# Minibinder variants against a geranylgeranyl transferase subunit

The target was geranylgeranyl transferase type II subunit beta from Planctomycetota.

Target sequence: MLSYLAQLALRLAAAMAELPESLRDRHAAHLLAAQAADGGFAGREGDSDLYYTSFGLRSLSMLGQLYGEPAERAARFLRSRLDGRETVIDTLSLVYGAALLEMSAGIDVLADAPSDWRDTLVQRLERYRRPDGGYAKASEGRASSTYHSFLVLLCRELLDRPLPEPQRMVDFVVSQQSPEGGFREIRAGKRAGTNPTAAAIGVLRILDALDQNVRHSTIEFLVGMQTDEGGLRANTRIPIADLLSSMTGVLTLADLGGLDRIERDAARRYVLALEGPDGGFRAAAWDDAYDVEYTFYGLSCLALLTADTADAAG

Starting binder sequence: MSKEFKKVPISEKTKKEAAELYEEVKKEVEGLTPSLFLKALFDRKKPFADFDEQLEEIKKEIEEEKKKE

This is the structural model for those sequences.
């Protein structure tokens, strides 16, 4: 298995196969209906973009539905978006979407791209690099970000272009560790967060730099993020769970062998409460919209909470 | 603040804790409203946003609105 995201896609598909066929069919129908005329996906408002299209393709791939006409339409959308300036997250969205189409449908989105296109993309990503070995959210004026450093690493894996000086990124990520046991988003940040912690663990696992002390302290931090509603919260200051934090926290706990340390049934009930009757997931219970991004988080989180995964005994 | 939570299906304990956090943050951020606070907590269009980063953006928005007066 070559890349972290490719392995994750296969893992989520396997886990999703354990869920009821009627649930899979509802969400597949919802997602296929949500595909725009241009082949992409949009958020709640506005036109299709790379970001939301990535979540649509990830969801269809997990459901075993990324083939045929929907896949061909998505490929046309991605080809239409090869120009212009790309943020790190747009670059990852393009590259991951292209990888999913190749894996699931045998479509080479970039068959006609210039022969140096991979090198061009990684060169653009280096504009975000900082002297401390991390990568920032913006090409200028922002500090290294734990999350954006992870996104760059993911891009490089998908592009088959090794990260230069990987120990420097490890050092940056380790420097983000908080006394609470999780990881901060930026050095100036006051506290660890569930999402930057998931990104940090992703980096350390890819770069083979996760030690047992970090593993144990991270499990304890993430266990403490579960709320009495069942979902996970963004950090120790926030009392309310959200579906993004729940998905990334559950994935990270599963990866660390700590998933049985939380109340799994409560977490599953939290996710199910956000499911729409005709498919899709809401971002929150007070929100009536079914967002393709939160649909991916809901499906992934539900699959991980339901799949029969062996865990290390606590 | 509790008014905005009346239709949110979360526990009463969690609603109370969120309202207490709002009152705490309101002391730090002049002009903070329940709507802006909830935006910082649940901004779906910034899927990796940190709560503290969101509060800094909100402080800037409030300061810009004051300059228009």
């Amino acid at each position: 298995m070559l890349s972290y995201l490719a392995q994750l896609a296969l893992r989520l598909a396997a886990a999703m196969a354990e869920l009821p066929e009627s649930l899979r069919d509802r969400h597949a129908a919802h997602l296929l209906a949500a595909q725009a005329a241009d082949g992409g996906f949009a958020g709640r408002e506005g036109d299709s973009d790379l970001y939301y299209t990535s979540f649509g393709l990830r969801s269809l791939s997990m459901l075993g539905q990324l083939y045929g006409e929907p896949a061909e339409r998505a490929a046309r959308f991605l080809r239409s978006r090869l120009d212009g300036r790309e943020t790190v997250i747009d670059t990852l969205s393009l590259v991951y979407g292209a990888a999913l189409l190749e894996m699931s449908a045998g479509i080479d989105v970039l068959a006609d791209a210039p022969s140096d296109w991979r090198d061009t993309l990684v060169q653009r990503l280096e504009r975000y690099r900082r002297p401390d070995g991390g990568y920032a959210k913006a090409s200028e004026g922002r500090a290294s970000s734990t999350y954006h450093s992870f996104l760059v690493l993911l891009c490089r894996e998908l592009l088959d272009r090794p990260l230069p000086e990987p120990q420097r990124m490890v050092d940056f990520v380790v420097s983000q560790q908080s006394p609470e046991g999780g990881f901060r988003e930026i050095r100036a940040g006051k506290r660890a967060g569930t999402n930057p912690t998931a990104a940090a663990i992703g980096v350390l696992r890819i770069l083979d730099a996760l030690d047992q002390n970090v593993r144990h302290s991270t499990i304890e931090f993430l266990v403490g993020m579960q709320t009495d509603e069942g979902g996970l919260r963004a950090n120790t200051r926030i009392p309310i769970a959200d579906l993004l934090s729940s998905m990334t926290g559950v994935l990270t706990l599963a990866d660390l062998g700590g998933l049985d340390r939380i109340e799994r049934d409560a977490a599953r009930r939290y996710v199910l409460a956000l499911e729409g009757p005709d498919g899709g997931f809401r971002a929150a219970a007070w929100d009536d919209a079914y967002d393709v991004e939160y649909t991916f988080y809901g499906l992934s989180c539900l699959a991980l909470l339901t799949a029969d995964t062996a865990d290390a005994a606590g | 603040m509790s008014k905005e939570f009346k239709k949110v299906p979360i526990s009463e304990k969690t609603k109370k804790e969120a309202a207490e956090l709002y009152e705490e943050v309101k002391k730090e951020v002049e002009g903070l409203t329940p709507s802006l606070f909830l935006k910082a907590l649940f901004d779906r269009k910034k899927p990796f946003a940190d709560f503290d980063e969101q509060l800094e953006e909100i402080k800037k928005e409030i300061e810009e609105e004051k300059k228009k007066e």

All structures and binding outcomes described here were computed, and none was measured.

## Variant 1: S11T and L41P

S11T, in a binder loop, and L41P, in helix 3, were together predicted to be damaging. Neither this variant nor the start could be placed reliably on the target, so contacts offered no explanation, although proline may have disrupted the helix. The start remained the baseline.

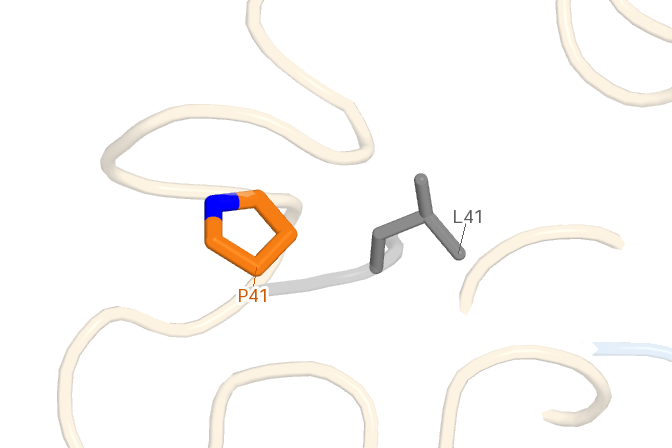
L41P with the old binder overlaid on the new pose and no target residue near enough to draw; close-ups show old side chains gray, new ones orange and target residues blue. Dashes in these pictures mark polar contacts in a single prediction; the text follows the consensus of the predictions, so the two can differ.

## Variant 2: K13Y and V25K

The helix 2 substitutions K13Y and V25K ranked lower than the baseline and were dropped. The binding geometry stayed uncertain, leaving the loss unexplained.

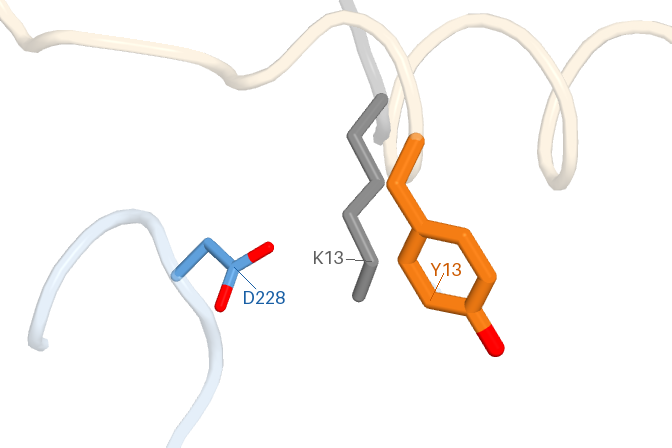
K13Y with target D228.

## Variant 3: P9V and V25Q

P9V in a loop and V25Q in helix 2 were predicted to be tolerated, without gain. No dependable pose emerged, and neither was kept.

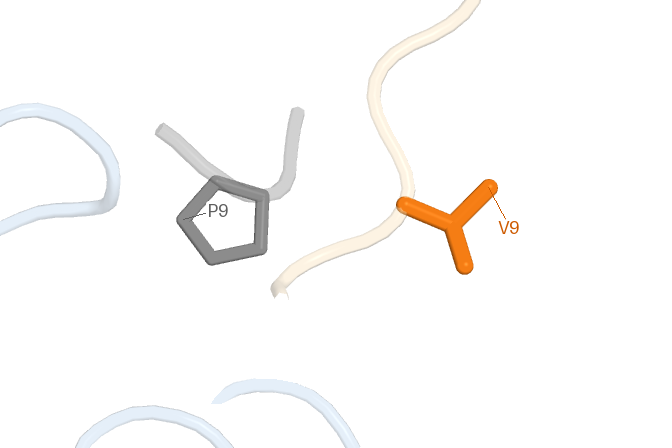
P9V, with the old binder overlaid on the new pose and no target residue close enough to show.

## Variant 4: L21A and F48R

With L21A in helix 2 and F48R in a loop, the design ranked about level with the baseline. Replacing these hydrophobic side chains left its placement unresolved, and the baseline stood.

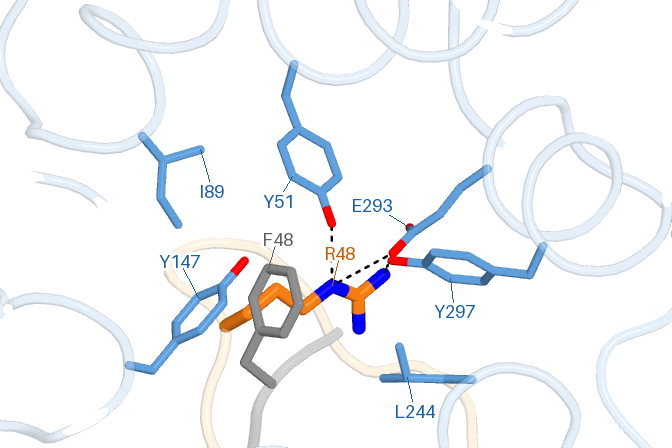
F48R with target Y51, Y147, L244 and E293.

## Variant 5: F42W and F48V

The calculation was indifferent to the loop substitutions F42W and F48V. Unlike the baseline, this variant had interpretable contacts: W42 lay against target W286, and V48 against target Y147. These brought no clear advantage, and the pair was set aside.

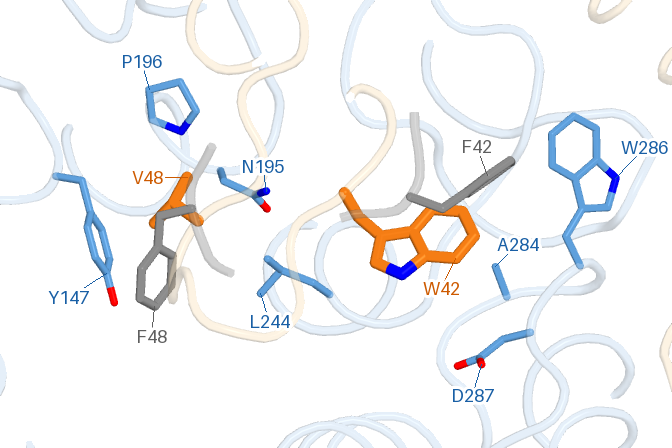
F42W and F48V with target Y147, L244 and W286.

## Variant 6: T14M and L41F

T14M in helix 2 and L41F in helix 3 were expected to hurt and were not retained. Both added hydrophobic bulk, but without a trustworthy pose the cause was unclear.

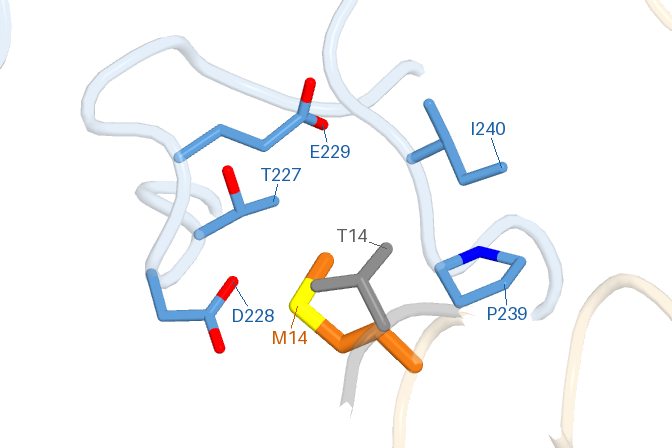
T14M with target D228, E229, P239 and I240.

## Variant 7: E17M and E28Y

The calculation disfavored E17M with E28Y, so the baseline stayed. Helix 2 lost negative charge, but no reliable contacts linked that to the outcome.

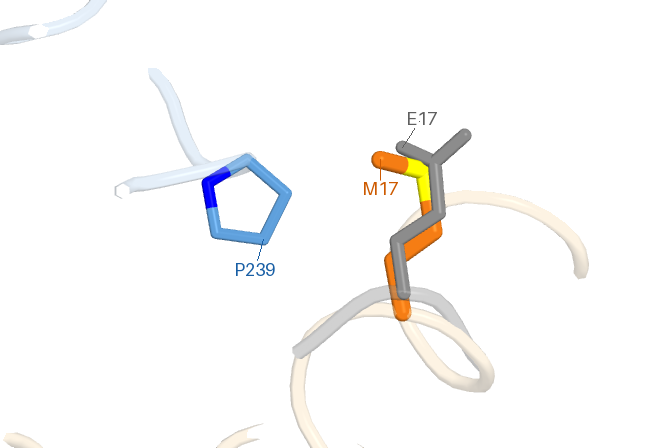
E17M with target P239.

## Variant 8: I10Y and T14M

Pairing I10Y in a loop with T14M in helix 2 ranked lower, and the pair was discarded. Placement was again uncertain. Variant 6 had also carried T14M, but neither variant isolated its effect.

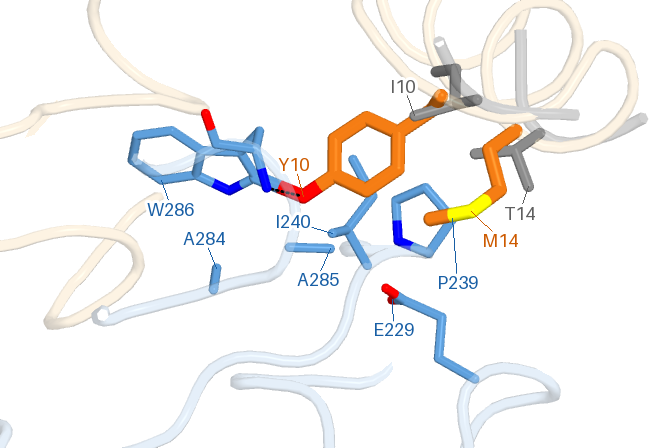
I10Y and T14M with target E229, I240, A285 and W286, the old binder overlaid on the new pose.

## Variant 9: F42L and D43P

F42L and D43P, in the loop after helix 3, were predicted to stabilize the complex. The previously unsettled binder took a defined pose, with L42 against target A283, D287 and Y294. P43 touched target L244 and made a backbone hydrogen bond to target Y294.

Proline may have stiffened the loop while suiting a nonpolar neighbor better than aspartate did, though its share could not be separated from leucine's. This variant became the baseline.

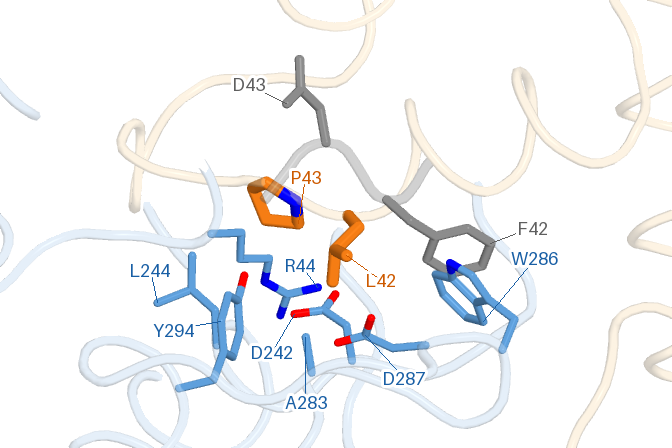
F42L and D43P with target L244, A283, D287 and Y294.

## Variant 10: V8L and I10L

The loop substitutions V8L and I10L were favored by the calculation. V8 had contacted target A285, whereas the longer L8 reached target W286. At binder position 10, leucine kept the contact with target E229 but gave up A285, which binder P9 now met. Binder F5 lost its contact with target I240.

Leucine against the broad tryptophan ring plausibly outweighed the losses. Both substitutions entered the baseline.

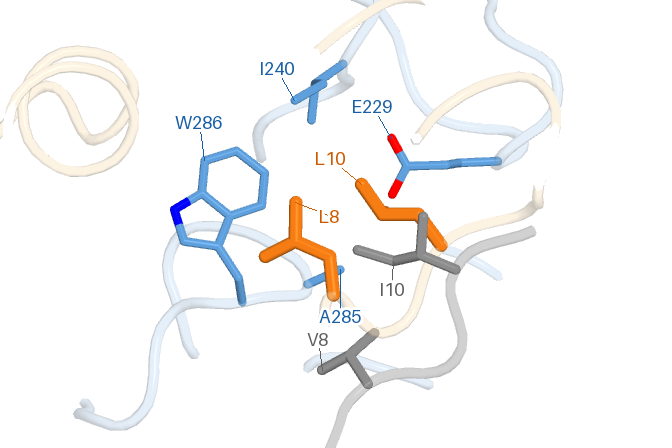
V8L and I10L with target E229, I240, A285 and W286, the old binder overlaid on the new pose.

## Variant 11: L41T and P47S

L41T in helix 3 and P47S in the following loop were predicted to be strongly advantageous. L41 had rested against target I240 and W286, while the smaller T41 met target I238. P47 had contacted target Y51, Y147 and L244, with a backbone hydrogen bond to N195. The S47 backbone bonded to target K137 instead.

Nearby, binder L42 exchanged target D287 for D242, binder P43 gained target A234, and binder K45 gained target Y147. Binder E28 lost its salt bridge to target R237, and binder L38 its backbone hydrogen bond to target W286.

These shifts suggested that less bulk at 41 and a freer backbone at 47 let the segment settle into a better fit. The pair was carried into the baseline.

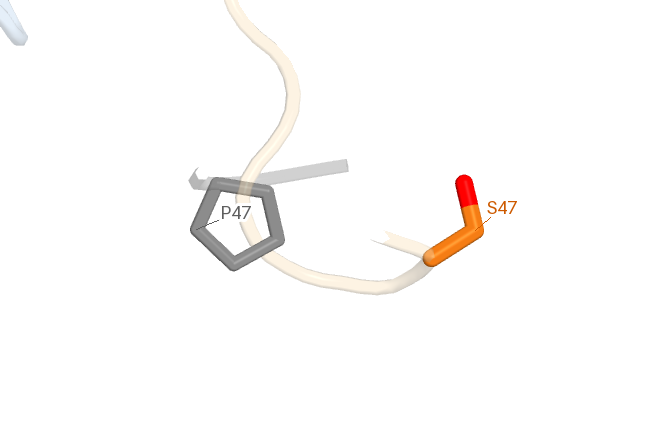
P47S, with the old binder overlaid on the new pose and no target residue within drawing range.

## Variant 12: S11K and F48Y

Together, the loop substitutions S11K and F48Y were predicted to destabilize the complex severely. In the baseline, S11 hydrogen-bonded to target D228, while F48 lay against target Y147 and E185 and bonded through its backbone to target K137. The variant could no longer be positioned reliably and was rejected.

Lysine may have been too long to replace serine's hydrogen bond despite its complementary charge, or the tyrosine hydroxyl may have fitted poorly.

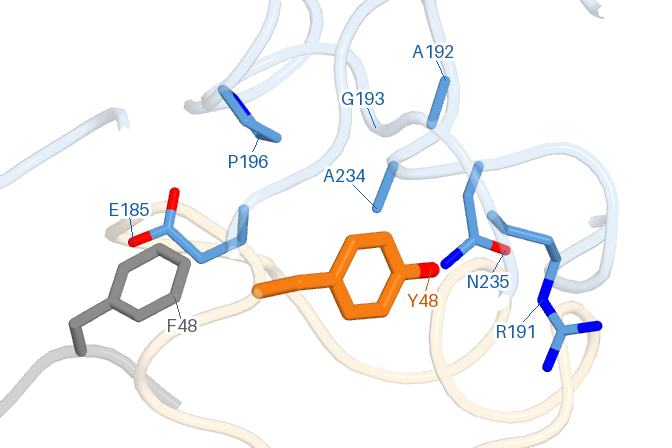
F48Y with target E185, R191, P196 and A234, the variant overlaid on the earlier design's pose.

## Variant 13: K39L and K45I

K39L in helix 3 and K45I in the loop were predicted to be neutral. Like the lysines before them, L39 touched target W286 and I45 touched target Y51, Y147 and L244. Binder F48 additionally reached target L151. The lysines therefore probably contributed through their hydrocarbon stems more than their charges. The baseline was unchanged.

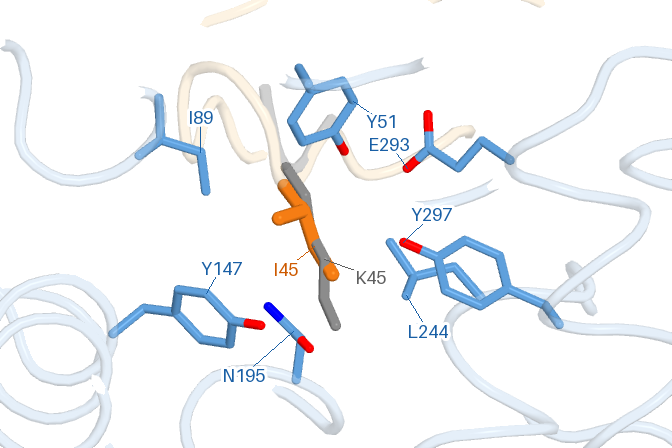
K45I with target Y51, Y147 and L244.

## Variant 14: F48W and E53D

F48W in the loop and E53D in helix 4 ranked lower. W48 kept target Y147 and reached N195, L244 and T248, but lost target E185 and the backbone bond to K137. E53 had formed salt bridges with target K137 and R142, whereas D53 held no consistent contact. Binder P43 also lost target A234 and D242, and binder K45 lost target Y147.

Aspartate was perhaps too short, and tryptophan may have displaced the loop. Neither was kept.

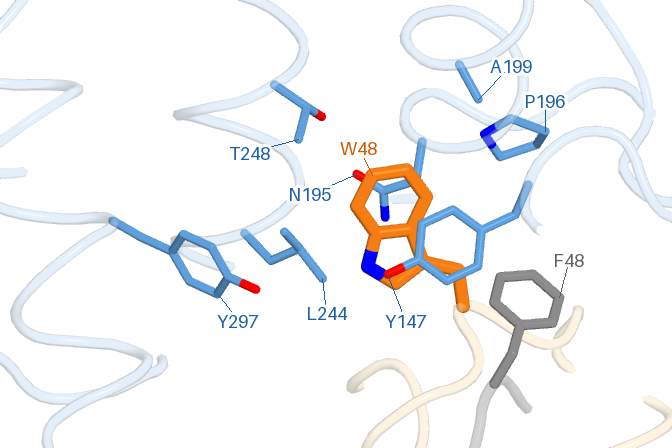
F48W with target Y147, N195, L244 and T248.

## Variant 15: K46V and F48N

The loop substitutions K46V and F48N were predicted to be tolerated, ranking alongside the baseline. V46 preserved the packing and backbone bond with target Y51, but lost lysine's salt bridge to target D49 and its contact with Y52. N48 kept phenylalanine's contacts, touched target H148 and added hydrogen bonds to target S145 and E185. Gains at 48 may have offset losses at 46, and the pair was not adopted.

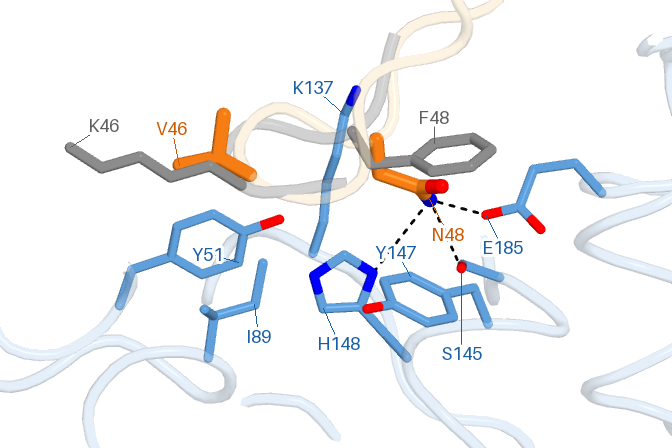
F48N and K46V with target Y51, K137, S145, Y147, H148 and E185.

## Final design

Variant 11 was the best overall, ranking far above the start with a confidently modelled interface. It carried V8L, I10L, L41T, F42L, D43P and P47S.

Final sequence: MSKEFKKLPLSEKTKKEAAELYEEVKKEVEGLTPSLFLKATLPRKKSFADFDEQLEEIKKEIEEEKKKE

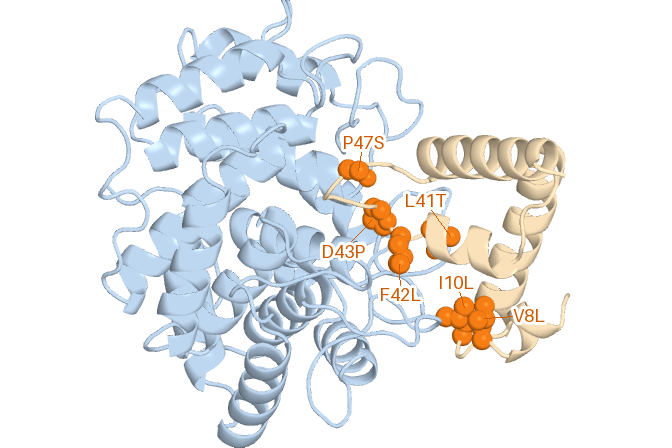
The final complex, with the target pale blue, the binder pale orange and side chains that differ from the start as orange spheres.

## What the predictions favored

Because substitutions came in pairs, preferences at single positions remained inferences. The predictions favored compact T41, aliphatic L42 and rigid P43 against target I238, W286 and L244, respectively, together with S47, whose backbone bonded to target K137. They also favored leucines at binder positions 8 and 10, beside target W286 and I240.

Binder positions 39 and 45 accepted lysine or an aliphatic side chain. Position 48 suited phenylalanine, or asparagine alongside K46V. The preferred interface also had small hydroxyl side chains, S11 and T14, bonded to target D228. Its acidic residues met basic ones on the target: binder E24 with R237, binder D52 with R191 and R237, and binder E53 with K137 and R142.

The predictions argued most strongly against S11K with F48Y, and also against a bulkier residue at 48 combined with a shorter acid at 53. In the starting background, they disfavored the pairs containing L41P or T14M, as well as K13Y with V25K and E17M with E28Y.